The binder covers several β-strands and an N-terminal loop of its target, the PIH1D1/2/3 CS-like domain-containing protein from Pythium insidiosum. All structures and binding changes here are computed for each variant, not measured.

The target reads: MSSSNQTDSPPSKLKTPSFQVLPGRTATELVVLVHVPDVKSTHERIAVDIGAASKLTVLIPGKYFLQTTLPFQVDERAQVQAAWREPFLQLVCQRVL

The starting binder, a 91-residue minibinder, reads: GSRRRYVIPLTTPDGEEIELIVYEPKGTGIYFINADENNPDKVLAVFYEDSDGEYVLELVDPDEDDPVSASLYREADEIAEKIVKWIEENQ

Modelled complex:
């Protein structure tokens, strides 16, 4: 156990954000805009993963959790580039042609 | 499948026995909690260590009419303690 235990507070609740999928600048880019209006772009930790069957997972601690299957096959070995475009989190994925 | 799965038995407020399934995809340090091996896309909660080193359990879109969600909310501290113990034993 770390030095801090869980508090007596109830657990935080994560919301599922809305999102949209757009073509990127190149033929291999797929852009996902995740609508996260309550998130400031400073020291917030973001976890982004693309798994098998093009499953996108996004965790914004304390605020949002998204898990969805993208409409195109995405290269799960490619790095997902993330950028804040308030009120959106912009994710750039590499699709397999 | 995940190599590192932990199962936590849970009794809902309605008296139903269910099993919470805890797993860590790709060694991310983030543990997903669901209630149905046959529906792995339905993540009910996430568990992780935050930047301050504190363990955090967070519920995903909890449904007040869902007895599993209610049990997770009510027993969150106990469930978190069990997960921490399991992580420490399986390091």
């Amino acid at each position: 156990m770390s030095s801090s235990n869980q508090t007596d507070s109830p657990p935080s609740k994560l919301k599922t954000p809305s999102f949209q999928v757009l073509p990127g600048r190149t033929a291999t880019e797929l852009v996902v805009l995740v609508h996260v209006p309550d998130v400031k772009s400073t020291h917030e930790r973001i976890a982004v993963d693309i798994g098998a069957a093009s499953k996108l997972t996004v965790l914004i601690p304390g605020k949002y959790f998204l898990q969805t299957t993208l409409p195109f096959q995405v290269d799960e070995r490619a790095q997902v580039q993330a950028a804040w475009r308030e009120p959106f989190l912009q994710l750039v994925c590499q699709r397999v042609l | 499948g995940s190599r590192r799965r932990y199962v936590i038995p849970l009794t809902t407020p309605d008296g139903e026995e269910i099993e919470l399934i805890v797993y860590e995809p790709k060694g991310t340090g983030i543990y997903f909690i669901n209630a149905d091996e046959n529906n792995p896309d339905k993540v009910l909660a996430v568990f992780y260590e935050d930047s301050d080193g504190e363990y955090v359990l967070e519920l995903v879109d909890p449904d007040e009419d869902d007895p599993v969600s209610a049990s997770l909310y009510r027993e969150a501290d106990e469930i978190a303690e069990k997960i921490v113990k399991w992580i420490e034993e399986n390091q």

At the outset, binder residues 59 and 61 pair backbone to backbone with target S12 and L14. The binder's sheet lies over target L59 and F65, while its K26 and D41 form salt bridges with target D49 and K55.

When V46M and P62D are introduced into the starting design, predicted binding declines. Binder V46 rests on target F65, and P62 on target K13. The variant has no reliable pose, so its contacts cannot tell us which substitution is at fault.

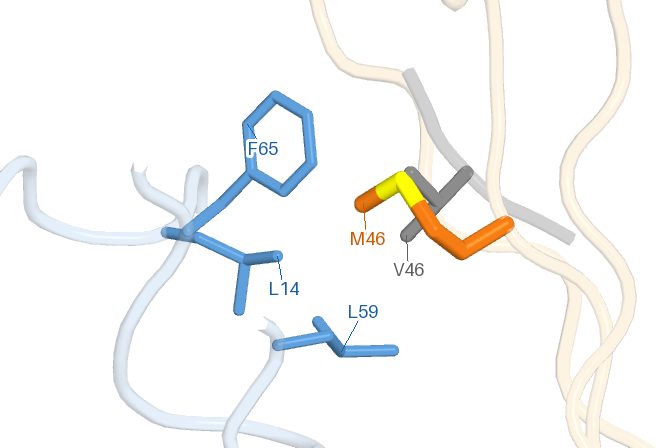
V46M near target L14, L59 and F65, with the old side chain gray, the new one orange and target residues blue. Only one of the repeated predictions is pictured each time, with dashes for its possible hydrogen bonds; the description keeps to bonds found in a majority of the models.

In simulations of the complex, the Y48H and S51E variant binds far more favorably than the starting design and becomes the current lead. The smaller ring at binder position 48 touches target P61, where tyrosine lay on target L59. Binder E51 reaches target R45, a plausible partner for an acid, where serine had no lasting contact. Binder D77 also leaves the like-charged target D8. Any of these could contribute.

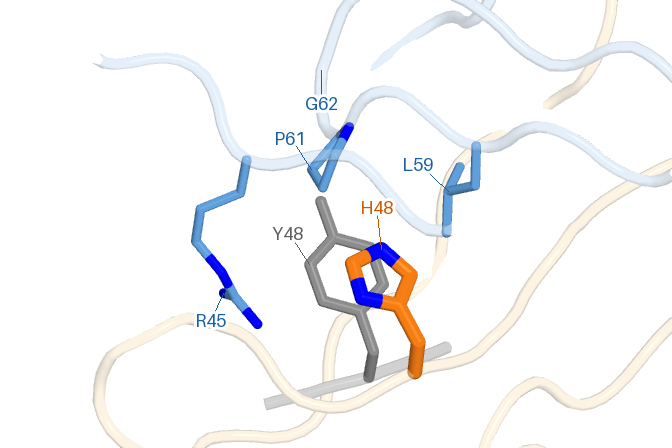
Y48H with target R45, L59, P61 and G62.

Given K26G and E58R, the variant is expected to fall far short of the current lead. Glycine cannot keep binder K26's salt bridge to target D49, and arginine reverses the charge of binder E58, which hydrogen-bonds to the target G62 backbone. No dependable pose emerges to test either explanation.

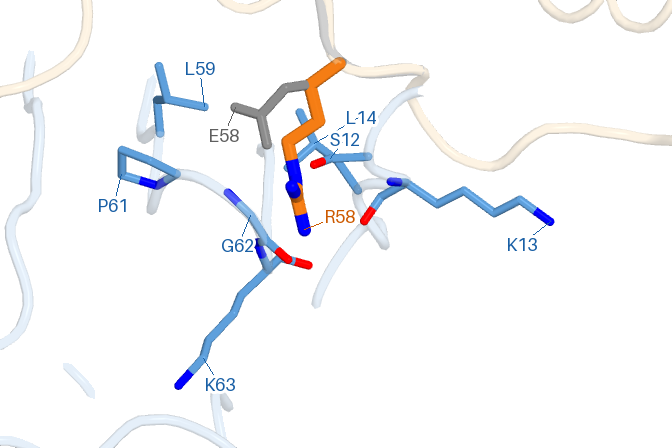
E58R, laid onto the earlier pose, near target L14, P61 and G62.

Now, when it comes to L59R and E81P, predicted binding gets much worse, and the placement is again uncertain. Binder L59 sits against target P11 in the paired stretch, a nonpolar contact that arginine may suit poorly. Binder E81 has no steady partner, but proline could disrupt its helix.

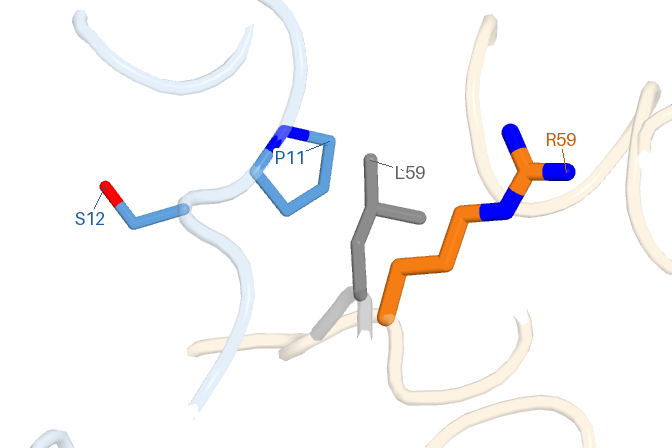
L59R beside target P11 and S12.

Relative to the current lead, E58I with L59Y is predicted to bind much worse. Isoleucine cannot make binder E58's side-chain hydrogen bond to target G62, and tyrosine brings extra bulk to the position facing target P11. Without a trustworthy pose, both explanations remain guesses.

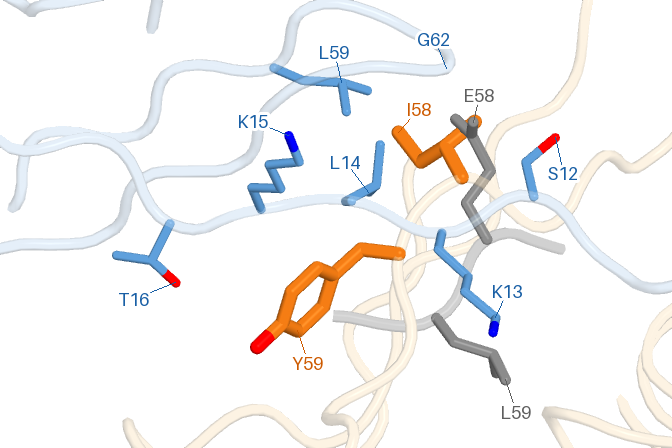
E58I and L59Y, laid onto the earlier pose, near target S12, L14 and G62.

The combination G27R, F32L, Y73R and W86L is likely an improvement, and becomes the current lead. Binder L32 keeps target F65 but lets go of target T57, and binder V46 gains target L59, perhaps through repacking of the hydrophobic patch. Binder R73 gives up tyrosine's contacts with target P10, P11 and K13 and sits near that lysine's like charge, while positions 27 and 86 have no steady partner. The contacts do not really explain the gain.

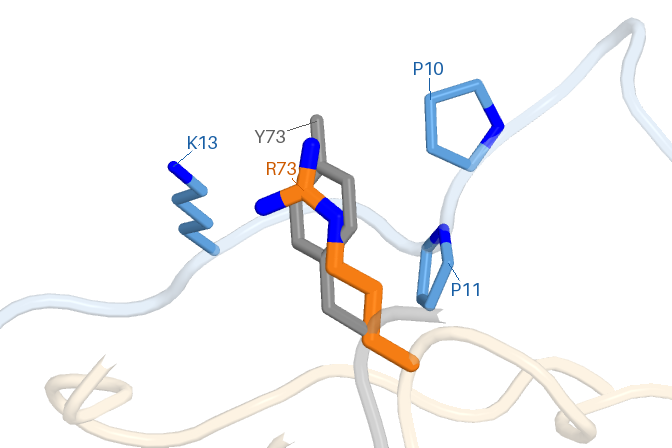
Y73R with target P10, P11 and K13.

When L32I, P40L, E51M and E58N are introduced into the current lead, modelled binding declines sharply. Binder I32 and M51 still touch target F65 and R45, though methionine offers arginine no opposite charge, and L40 only grazes the target. Binder N58 loses glutamate's hydrogen bonds to target S12 and G62, plausibly because it is too short. New contacts from binder Y23 and V43 to target Q67 do not compensate.

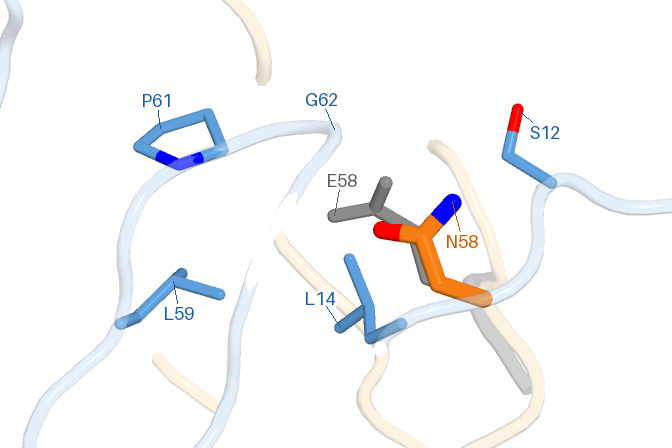
E58N with target S12, L14, P61 and G62.

In simulations, the K26Q, E51R, L59N and V60A variant binds far less favorably than the current lead and finds no reliable pose. It removes a positive charge facing target D49, puts one opposite target R45, and reduces the greasy surface covering target P11, L14 and F65. The blame cannot be divided.

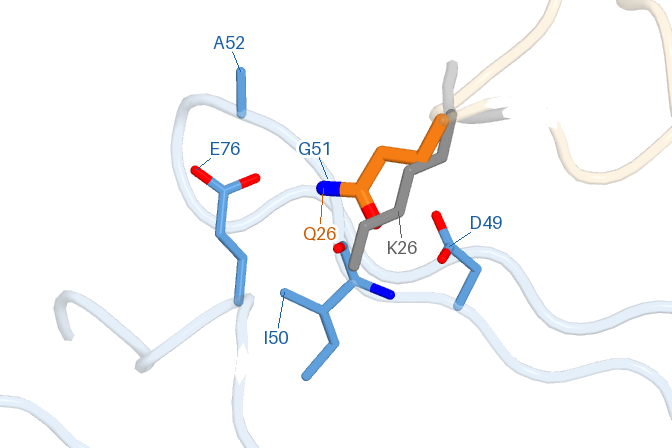
K26Q, laid onto the earlier pose, near target D49 and I50.

Given P25L, P40L, L59S and P62Q, the variant is expected to fall short of the current lead. Binder L25 gains target D49 and T57, and L40 still only brushes target Q67. Binder S59 preserves the backbone pairing but loses target P11, Q62 loses target K13, and D61 releases target K15 and T16. A looser hold on this loop probably outweighs the gain.

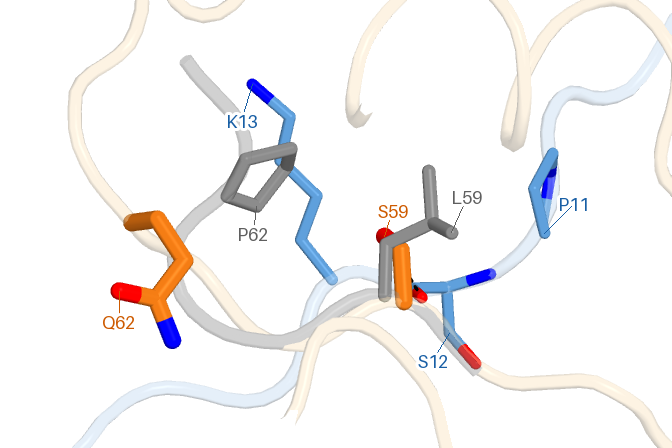
L59S and P62Q with target P11, S12 and K13.

When it comes to T28L and I30A, predicted binding stays about where it was, and the lead is unchanged. Binder L28 settles against target A47, D49 and T57, where threonine only skimmed D49, but A30 nearly loses target L59. These effects may cancel. Binder P25 and R27 also move onto target D49 as K26 leaves it.

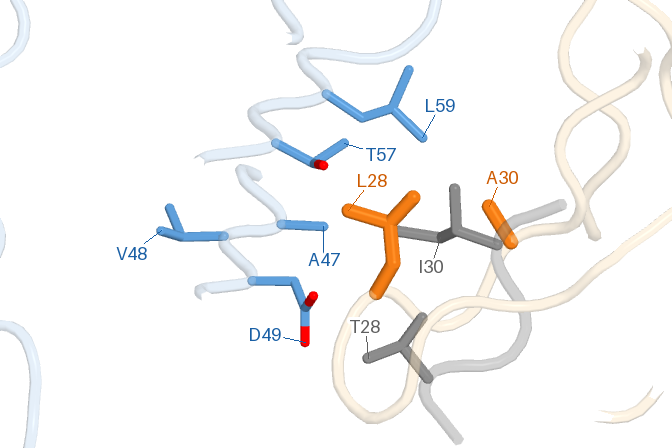
T28L and I30A with target A47, D49, T57 and L59.

Relative to the current lead, P25H with T28L is predicted to bind better, and is carried forward. Binder H25 meets target D49 and T57, where proline had no steady contact, and L28 spreads over target A47, V48, D49 and T57. Binder R27 takes over the D49 salt bridge from K26, and P40 and D41 engage target Q67. Covering more of the sheet while keeping binder I30 may explain the gain, though neither substitution is tested alone.

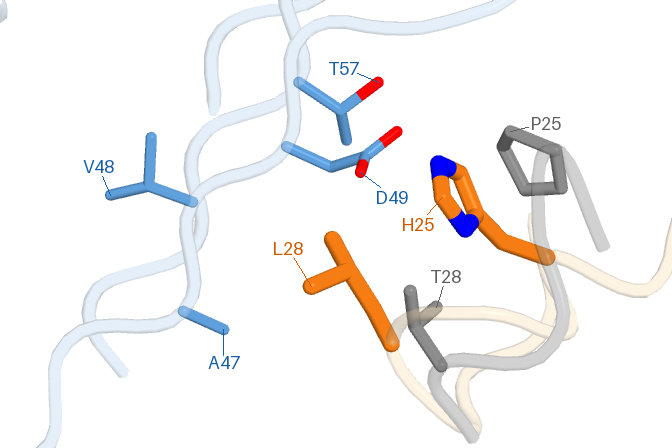
T28L and P25H with target A47, V48, D49 and T57.

D66K with L72I is likely a wash. Neither binder position has a lasting target contact before or after, which may be why even a charge reversal is tolerated.

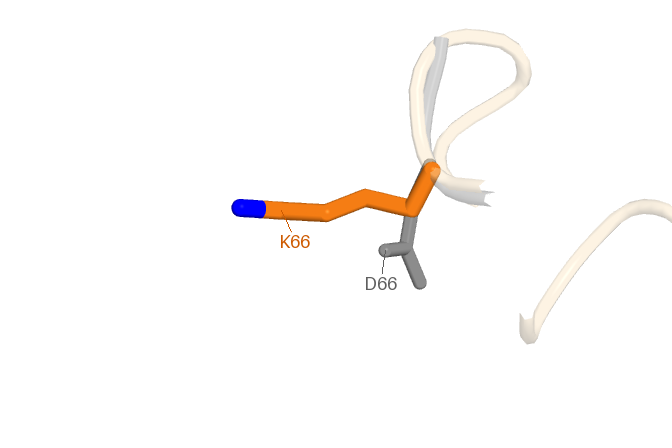
D66K, with no target residue close enough to draw.

When G1S and S2A are introduced, predicted binding holds steady. The binder's N-terminus stays out of the interface with either pair of residues.

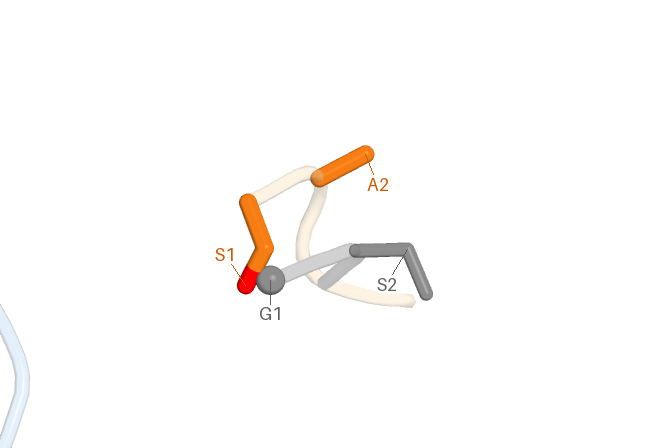
G1S and S2A, with no target residue within drawing range.

In simulations, the D65G and L72I variant binds about as favorably as the current lead. Binder positions 65 and 72 engage nothing steadily on the target, so the lost acid has no partner to give up.

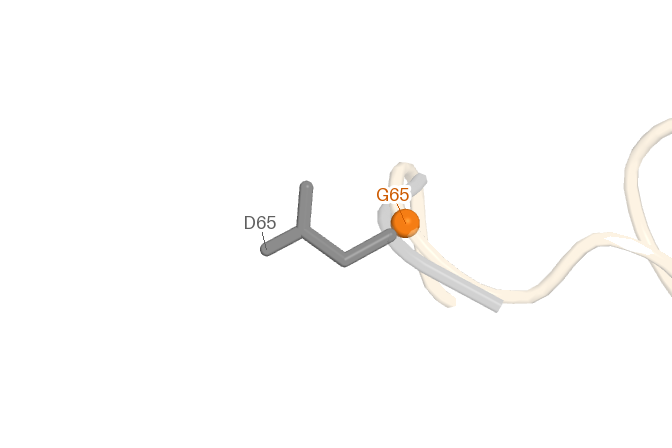
D65G, with no target residue near enough to show.

Given I18V and N34S, the variant is expected to roughly equal the current lead. Both binder positions lie outside the interface. Binder P40 and D41 lose their contacts with target Q67, which suggests these are dispensable.

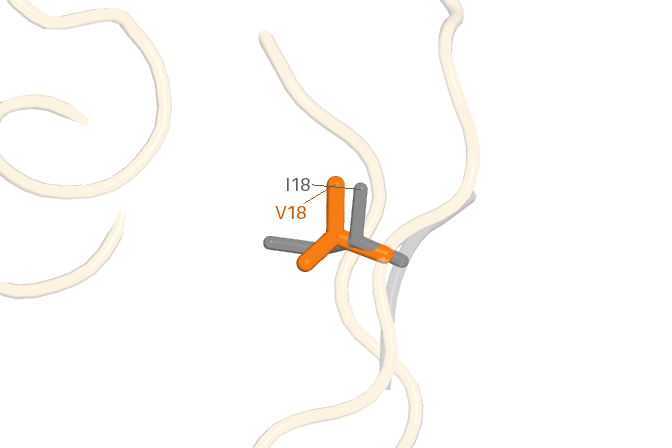
I18V, too far from the target for any of its residues to appear.

Now, with E49R and D50E, modelled binding stays about the same. Binder position 49 loses its backbone hydrogen bond to target R45, and position 50 only grazes that arginine with either acid. This edge seems to contribute little.

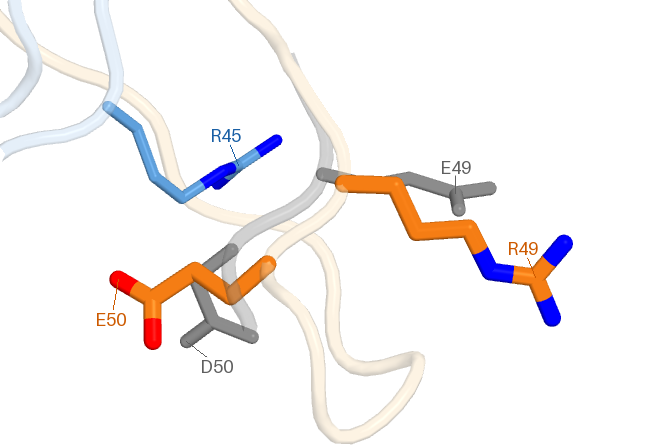
E49R and D50E beside target R45.

Relative to the current lead, the H25D, R27I, E51Q and D61F variant is computed to bind much worse. Binder D25 withdraws from target D49 and T57, perhaps repelled by the aspartate, I27 cannot form the salt bridge, and Q51 nearly leaves target R45. Binder F61 touches target T16 but loses the hydrogen bonds to it and to target L14. Several polar contacts go at once.

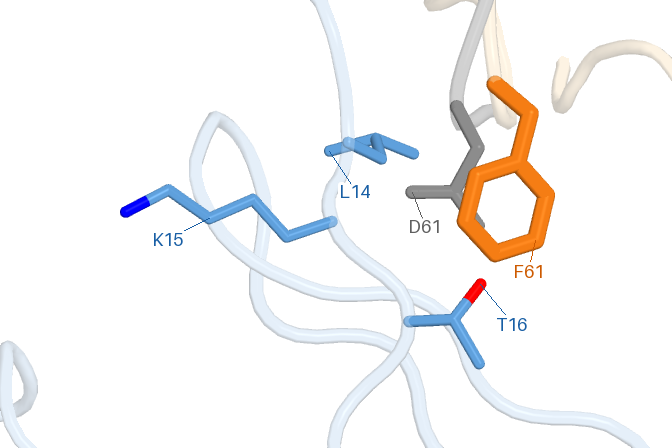
D61F with target L14, K15 and T16.

L28R with D61L is likely a large setback. Binder R28 abandons the patch around target A47 that leucine covered, and R27 loses its salt bridge. Binder L61, like phenylalanine, loses the hydrogen bonds to target L14 and T16, suggesting that this spot needs a polar side chain.

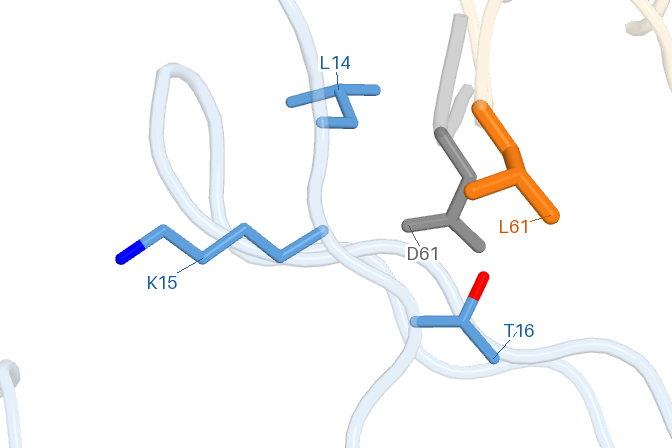
D61L with target L14, K15 and T16.

When L57W and L59H are introduced, predicted binding declines steeply. Binder W57 presses on target P11, which leucine only brushed, while H59 shifts to target K13, L14 and F65. The backbone pairing with target S12 goes, as does binder E58's hydrogen bond to it, so the bulkier pair appears to displace the strand.

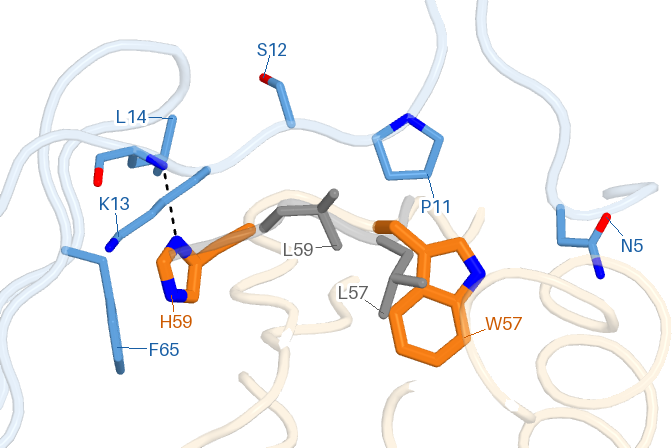
L59H and L57W with target P11, S12, K13, L14 and F65.

The best design overall is the lead established by P25H and T28L, which also carries G27R, F32L, Y48H, S51E, Y73R and W86L. Its modelled interface is confident, and it is predicted to bind far better than the start.

Its sequence is: GSRRRYVIPLTTPDGEEIELIVYEHKRLGIYLINADENNPDKVLAVFHEDEDGEYVLELVDPDEDDPVSASLRREADEIAEKIVKLIEENQ

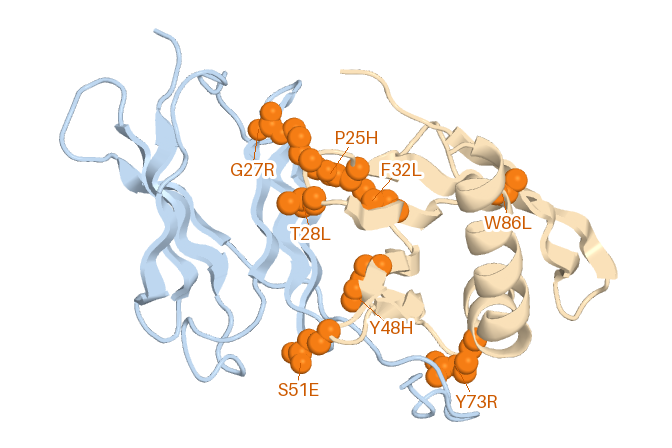
The final complex, with the target pale blue, the binder pale orange and side chains that differ from the start as orange spheres.

The predictions favor, above all, an intact binder strand paired with target S12 and L14. That means a long acid at 58 reaching target S12 and G62, leucine at 59 against target P11, and aspartate at 61 hydrogen-bonding to target T16. Every variant altering one of these is predicted to bind worse, although each carries other substitutions too.

Alongside the strand, the favored designs cover target L14, L59 and F65 with aliphatic side chains at binder positions 30, 32, 43, 46 and 60. Binder H25 and L28 lie over target D49 and T57, and H48 meets target P61. Opposite charges line the rim, with binder R27 at target D49, D41 at target K55 and E51 by target R45.

The predictions argue against bulky or polar replacements at binder position 59, hydrophobic ones at 61, arginine at 28, and like charges facing target D49 or R45. The substitutions tried at the binder's N-terminus and at positions 18, 34, 65, 66 and 72 make little computed difference.